# Minibinder changes at an ABC transporter interface

The target was an ABC transporter, possibly a single domain of it.

Target sequence: MHNLTALENILLSVQIAKNPLSAEELLKKVGLYDRKNHFPSQLSGGEQQRVAIARAMAKNPRMLLCDEPTGALDYKTSIQVLRLLKDFCDIYSKTVVIITHNTAISRIAHRIFYLKDGRLDKIEVNENPLPPEKVIW

Starting binder sequence: DEEEIDEEELEEMMKEFEKMLDEDDDEDSEEEILKKFAKFILAVIKKHKGVDAKKLEKLFQKMAENPKIAKVLRGNLLAIIQEQ

Structure prediction before any mutation:
């Protein structure tokens, strides 16, 4: 919401959630706690993306879908976002689906679906995903 | 122009998905469940280019509630890698 701060946008989104996660803790995890009182116009596109992800996670869903979650981000910020998404799986036992053109992201995934010409080309199972901090692209 | 999946269509899609999961109900391996999941998601994307984000999220929540899906995907990070 344009007229709400980053923190207020998350708090509004969880008003009816059964067991929401802490908005302030999520902002800390996405590196935006110091900007919690900023409006969207005061945030970069990458910061707005991280707020959007935190907002979706705060609803505590069983499955989170992210379309190109690092597409507008520099490398260092992208790793922070991927760590957050990985932790949502590892710590909260949630399912995260990342849709992306960046093949390096396959290195952190447990399951990889390769699409070619809009069709499923193959499915890969990764028994030992890398930590996001180890991915290079 | 905005494209939407109405509630009746969403319910029909979920019925079809659950029927697909139950076809070989006692012997579906993890890989077979993943193939059925991927096949269904691709069919949804193909049929409903520009699917309403709210309905796509709602579809995924309903899919995540299915015990066979939860057993296979809980705690997993999935990557759908699109050819560029």

All structures and effects on binding here are a prediction model's presumably sensible guesses, not measurements.

## The binder's strand

The first mutant had valine in place of Asn76, a strand residue that made a backbone hydrogen bond with target Val96 and lay against target His110. Predicted affinity increased, and this became the current lead. Valine kept both contacts and added target Arg111, and its branched side chain probably suited the strand conformation better.

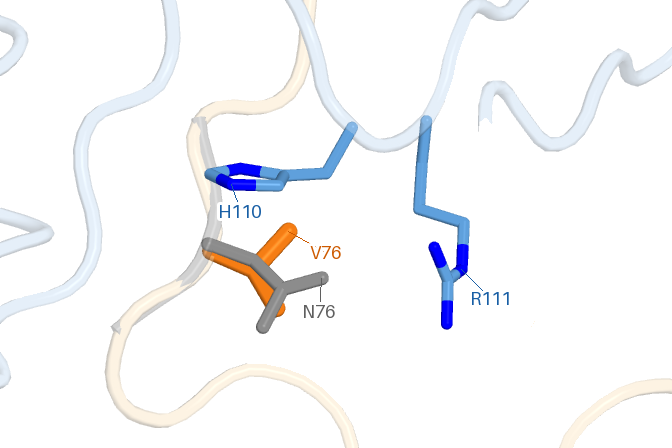
Valine in place of Asn76 near target His110 and Arg111, with the old side chain gray, the new one orange and target residues blue. In every panel, a dashed line is a polar contact in that particular model; the text counts only contacts that most of the models share.

Next came lysine in place of Ala53 and phenylalanine in place of Leu77. Ala53, in the third helix, only grazed target Leu65, while Leu77 filled a target pocket including Cys89, Val96, Ile98 and Ala109. The predicted effect was negative, and both changes were dropped. Lys53 found no lasting partner, and Phe77 took over the backbone bonds to target Val96 and Ile98 that binder Leu78 had made. The ring may have been too bulky for the pocket, though neither change was tested alone.

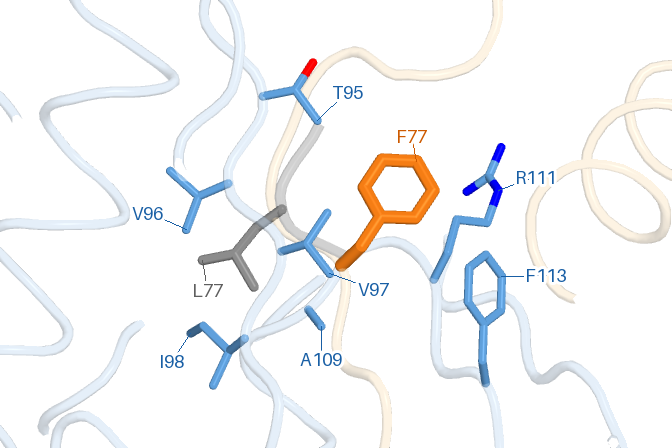
Phenylalanine in place of Leu77, with target Val96, Ile98, Ala109 and Phe113.

Further along the strand, a mutant combined phenylalanine in place of Ile81 with leucine in place of Gln82. Ile81 had touched target Thr103 and Tyr114; Gln82 had touched target Ile99 and His101 and bonded to the Thr100 backbone. The pair was expected to help and was carried forward. Phe81 kept isoleucine's contacts and also reached target Thr100, His101, Asn102, Ser106 and Ile112, while Leu82 met target Leu115. Broader coverage by the ring is a plausible reason, but the credit belongs to the pair.

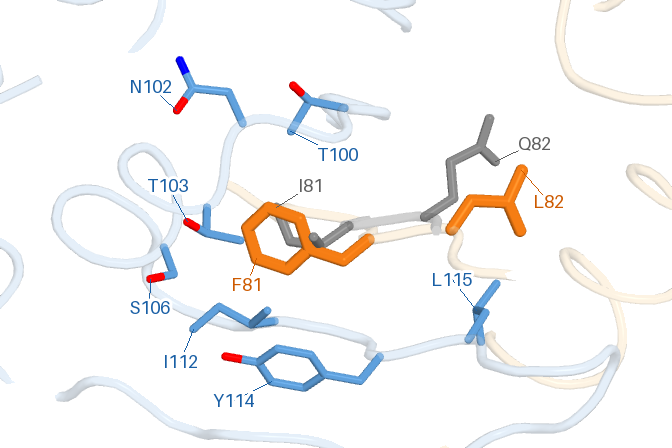
Phenylalanine in place of Ile81 and leucine in place of Gln82, with target Thr103, Ile112, Tyr114 and Leu115.

## The third helix and the loop before it

Phenylalanine in place of Val51 was tried with asparagine in place of Gln61. In the current lead, Val51 rested on target Leu65 and Ile99 from the loop, and Gln61 brushed target Pro61 and Met63 from the helix. Predicted affinity rose, so both changes stayed. Phe51 covered the same hydrophobic residues, and Asn61 hydrogen-bonded to the backbone of target Arg62 and Met63. More buried nonpolar surface, a better-placed amide or both could account for the gain.

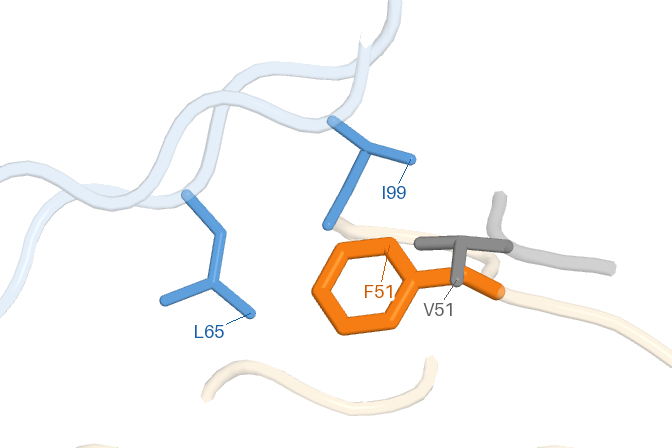
Phenylalanine in place of Val51, with target Leu65 and Ile99.

## The middle of the strand

The next mutant carried methionine in place of Leu78, which paired with the backbone of target Val96 and Ile98 and touched target Val97, Arg111, Ile112 and Phe113. Predicted affinity decreased sharply, and the change was discarded. The binder shifted, with Met78 lying among target Ile98, Ile105, Ile108 and Ala109 and taking the backbone partners of binder Ala79. Flexible methionine apparently favored a different register, meaning a different alignment of the strand along the target.

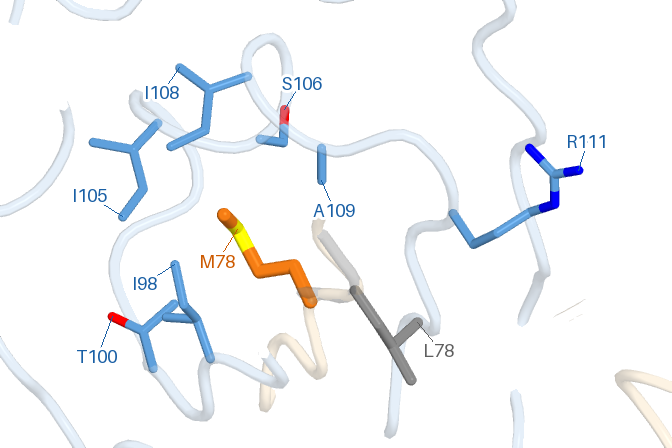
Methionine in place of Leu78, with target Ile98, Ile105, Ile108 and Ala109.

Tyrosine in place of Phe17 came with proline in place of Leu77. Phe17, in the first helix, had no consistent target contact, whereas Leu77 held its pocket and bonded to the backbone of target His110 and Arg111. The predicted effect was strongly negative, and the current lead stood. Tyr17 also stayed off the target. The binder moved, Pro77 paired with target Val96, and binder Leu78 slid toward the pocket. Proline has no backbone NH to donate, which probably disrupted the original pairing.

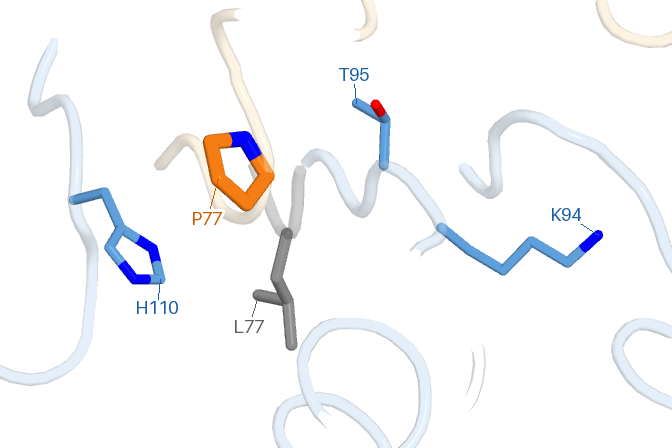
Proline in place of Leu77 near target Lys94, Thr95 and His110, with the old binder laid onto the new pose.

Another mutant put leucine in place of Ala79, whose methyl group touched target Ile112 while its backbone paired with target Arg111 and Phe113. This was expected to hurt badly and was not kept. Leu79 moved to the usual site of binder Ile80, against target Val97, Ile99 and Phe113, and binder Phe51 lost its contacts in the altered pose. The alanine site seemed too tight for leucine.

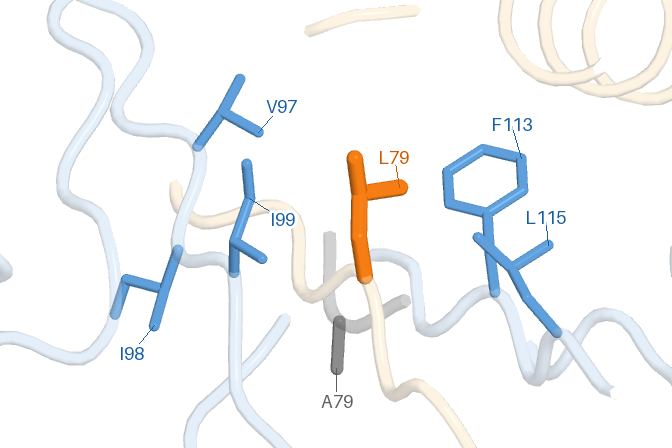
Leucine in place of Ala79 near target Val97, Ile99 and Phe113, with the old binder overlaid on the new pose.

Proline in place of Leu77 was then combined with methionine in place of Leu78, replacing the leucine in the target's Cys89 pocket and its neighbor on target Val97 and Phe113. Predicted affinity decreased, and neither change was adopted. In a shifted pose, Pro77 paired with target Val96, while Met78 filled the pocket and bonded to target His110 and Arg111. Methionine standing in for Leu77 may explain why the loss was milder than with methionine alone.

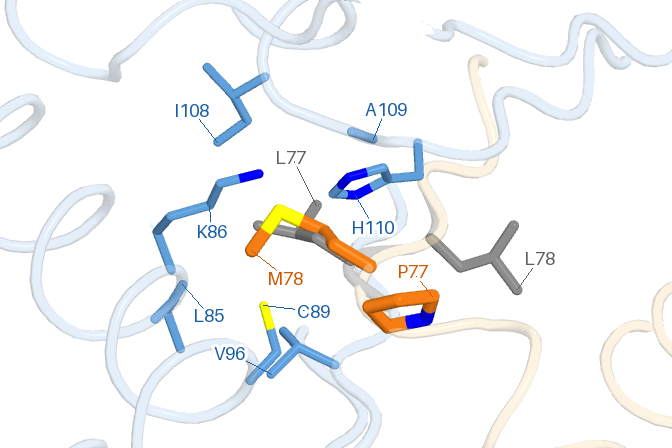
Proline in place of Leu77 and methionine in place of Leu78, with target Leu85, Cys89, Val96 and Ala109.

A further mutant had only proline in place of Leu77, the pocket residue bonded to target His110 and Arg111. Predicted affinity fell steeply, leaving the current lead in place. Pro77 again paired with target Val96, binder Leu78 moved onto target Cys89, Val96 and Ile98, and the binder's second helix lost contacts with target Phe113, Gly118 and Arg119. Proline was thus enough to displace the binder without any change at Phe17, probably through the missing hydrogen bond donor.

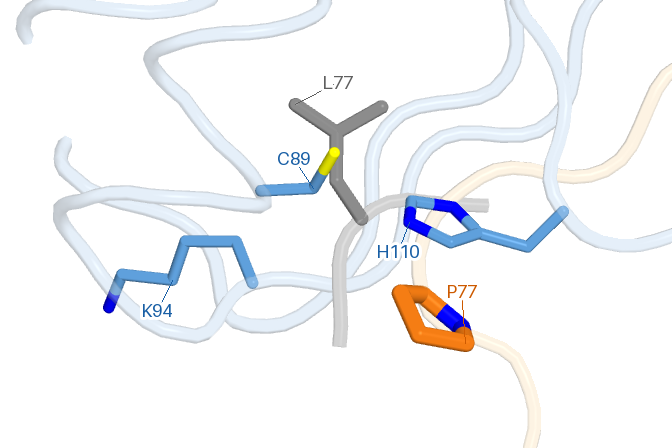
Proline in place of Leu77 near target Cys89, Lys94 and His110, with the old binder superimposed on the new pose.

## Helix and strand contacts around target Met63 and Val97

In the third helix, leucine was tried in place of Ala64, which sat against target Arg62 and Met63. The change was expected to hurt, and alanine stayed. Leu64 touched target Met63 and Thr95 but not Arg62, and binder Glu57 lost its salt bridge to target Lys59. The larger side chain may have nudged a closely seated helix.

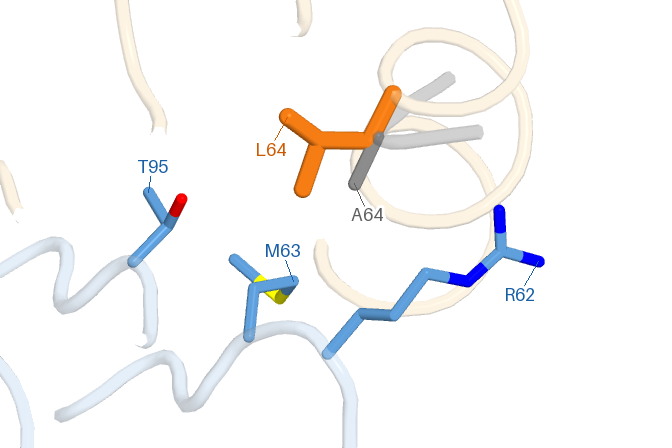
Leucine in place of Ala64, with target Arg62, Met63 and Thr95.

Methionine in place of Leu78 was next paired with valine in place of Ile80. Both original residues touched target Val97 and Phe113, and Ile80 also reached target Ile99 and Leu115. A large drop in predicted affinity ruled the mutant out. Met78 again settled near target Ile105 and Ile108, and Val80 occupied the usual site of binder Phe81, by target Thr103 and Tyr114. The slip resembled that with methionine alone, making it the likelier cause.

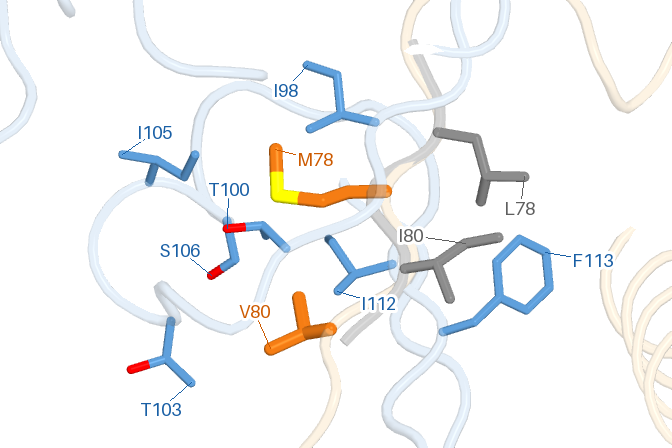
Methionine in place of Leu78 and valine in place of Ile80, with target Ile98, Thr103, Ile105 and Phe113.

Valine in place of Ile80 was also tested by itself, shortening the side chain that lay on target Val97, Ile99, Phe113 and Leu115. Predicted affinity was essentially unchanged, and the current lead kept isoleucine. Val80 lost target Val97 but held the other contacts and the backbone bonds to target Ile98 and Thr100. A smaller branched hydrophobic residue appeared sufficient here.

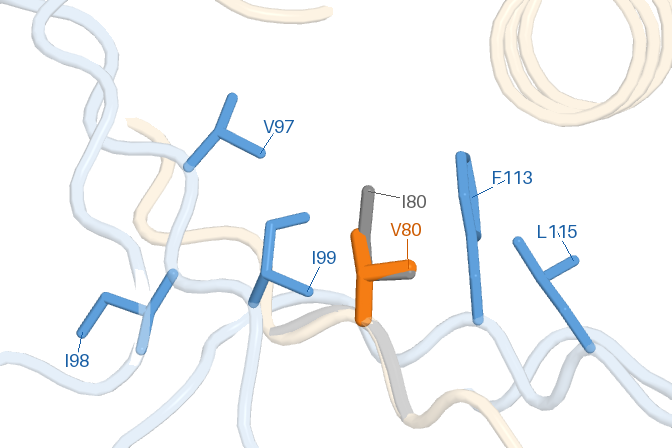
Valine in place of Ile80, with target Val97, Ile99, Phe113 and Leu115.

Back on the third helix, lysine went in place of Asn61, whose amide bonded to the backbone of target Arg62 and Met63. The predicted effect was negative, so asparagine was retained. Lys61 made no stable contact, and the salt bridge from binder Glu57 to target Lys59 disappeared. A long, charged side chain probably could not reproduce those short-range hydrogen bonds, and the nearby positive residues of the target may have repelled it.

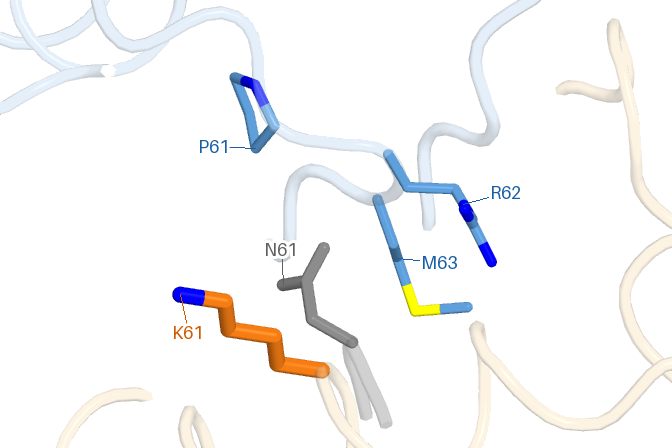
Lysine in place of Asn61, with target Pro61, Arg62 and Met63.

## The strand, its entry loop and the second helix

One mutant had glutamine in place of Arg74, a loop residue touching target Ser93. The predicted effect was about neutral, and the change was not taken up. Gln74 touched the same serine, suggesting that this contact did not depend on a positive charge.

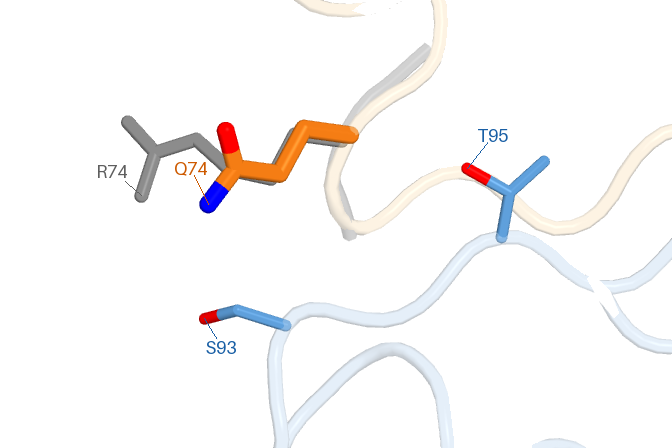
Glutamine in place of Arg74, with target Ser93 and Thr95.

Isoleucine in place of Ala79 enlarged the small strand residue beside target Ile112. Predicted affinity decreased greatly, and the current lead was unchanged. The binder shifted, and Ile79 lay on target Val97, Ile99 and Leu115, where binder Ile80 had been. Isoleucine ordinarily suits strands, so its behaving like leucine pointed to size as the problem.

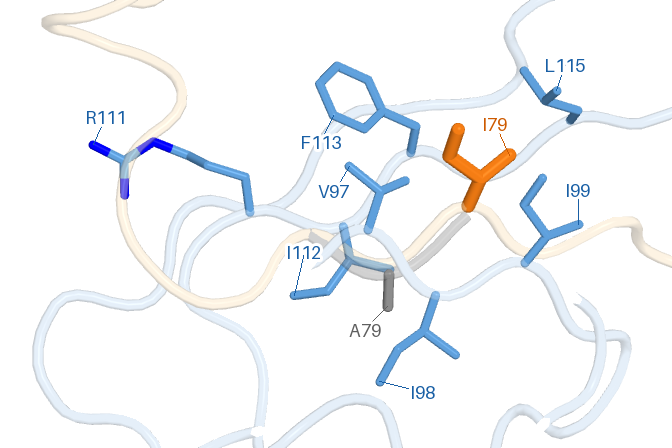
Isoleucine in place of Ala79, with target Val97, Ile99, Ile112 and Leu115.

Isoleucine in place of Leu34 accompanied proline in place of Leu77. Leu34, in the second helix, touched target Arg111, Phe113 and Ile123, and Leu77 occupied the target's Cys89 pocket. The combination was expected to hurt severely and was set aside. Ile34 lost target Ile123, and Pro77 once more paired with target Val96 in a displaced binder. Proline alone had done similar damage, so little could be learned about Ile34.

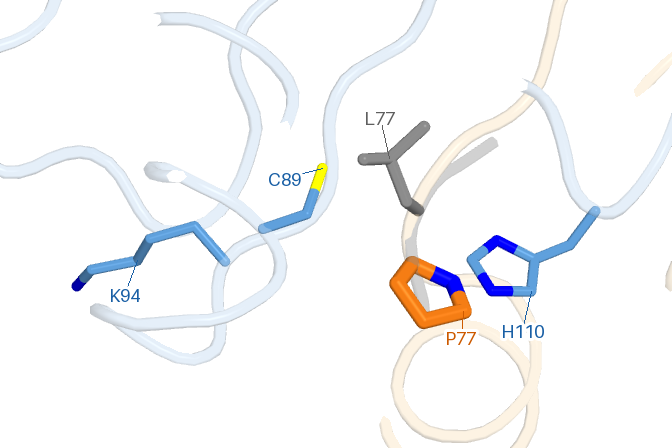
Proline in place of Leu77 near target Cys89, Lys94 and His110, with the old binder placed onto the new pose.

Methionine in place of Leu78 was also combined with glutamine in place of Glu83. Leu78 lay against target Val97 and Phe113, while Glu83 touched target Lys116 and paired with the backbone of target Leu115 and Asp117. The predicted effect was strongly negative, and both changes were rejected. Met78 again moved beside target Ile105 and Ile108, and Gln83 had no persistent contact. A slipped strand could have released its end, so the loss could not be pinned on glutamine.

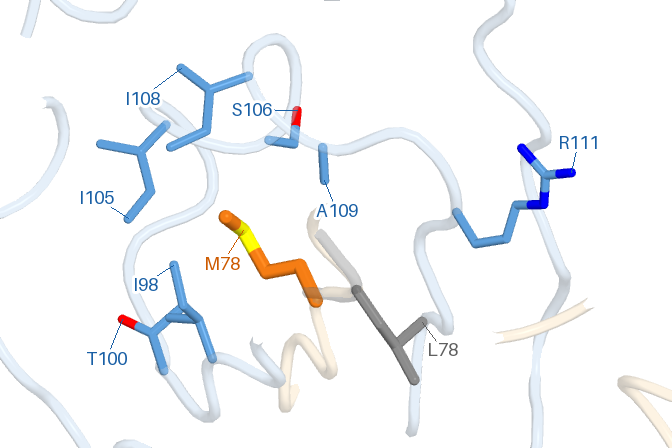
Methionine in place of Leu78, with target Ile98, Thr100, Ile105 and Ile108.

## The whole interface

The best design carried valine in place of Asn76, phenylalanine in place of Ile81, leucine in place of Gln82, phenylalanine in place of Val51 and asparagine in place of Gln61. Its predicted affinity was far higher than that of the starting binder, and its interface was modelled with confidence.

Final binder sequence: DEEEIDEEELEEMMKEFEKMLDEDDDEDSEEEILKKFAKFILAVIKKHKGFDAKKLEKLFNKMAENPKIAKVLRGVLLAIFLEQ

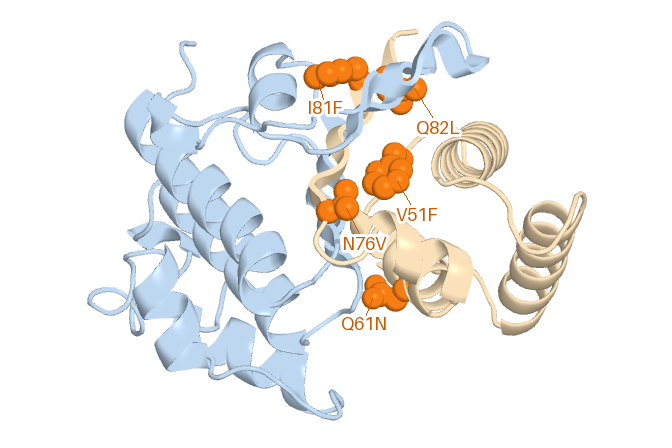
The final complex, with the target pale blue, the binder pale orange and side chains that differ from the start as orange spheres.

The predictions favored a binder strand, residues 76 to 83, hydrogen-bonded between target Val96 to Thr100 on one side and target His110 to Asp117 on the other. Its register appeared to depend on leucine at 77 in the target's Cys89 pocket, leucine at 78 on target Val97 and Phe113, and a small alanine at 79. Valine was preferred to asparagine at 76, isoleucine or valine served at 80, and Phe81 with Leu82 was favored as a pair.

Outside the strand, the favored binder covered target Phe113 and Leu120 with the hydrophobic face of its second helix. It combined an aromatic Phe51 with a short, hydrogen-bonding Asn61 and kept position 64 small, while charge at 74 seemed to matter little. The predictions disfavored lysine at 61, leucine at 64 and, less certainly, phenylalanine at 77. They weighed most heavily against changes that moved the strand out of register: proline at 77, methionine at 78, and leucine or isoleucine at 79.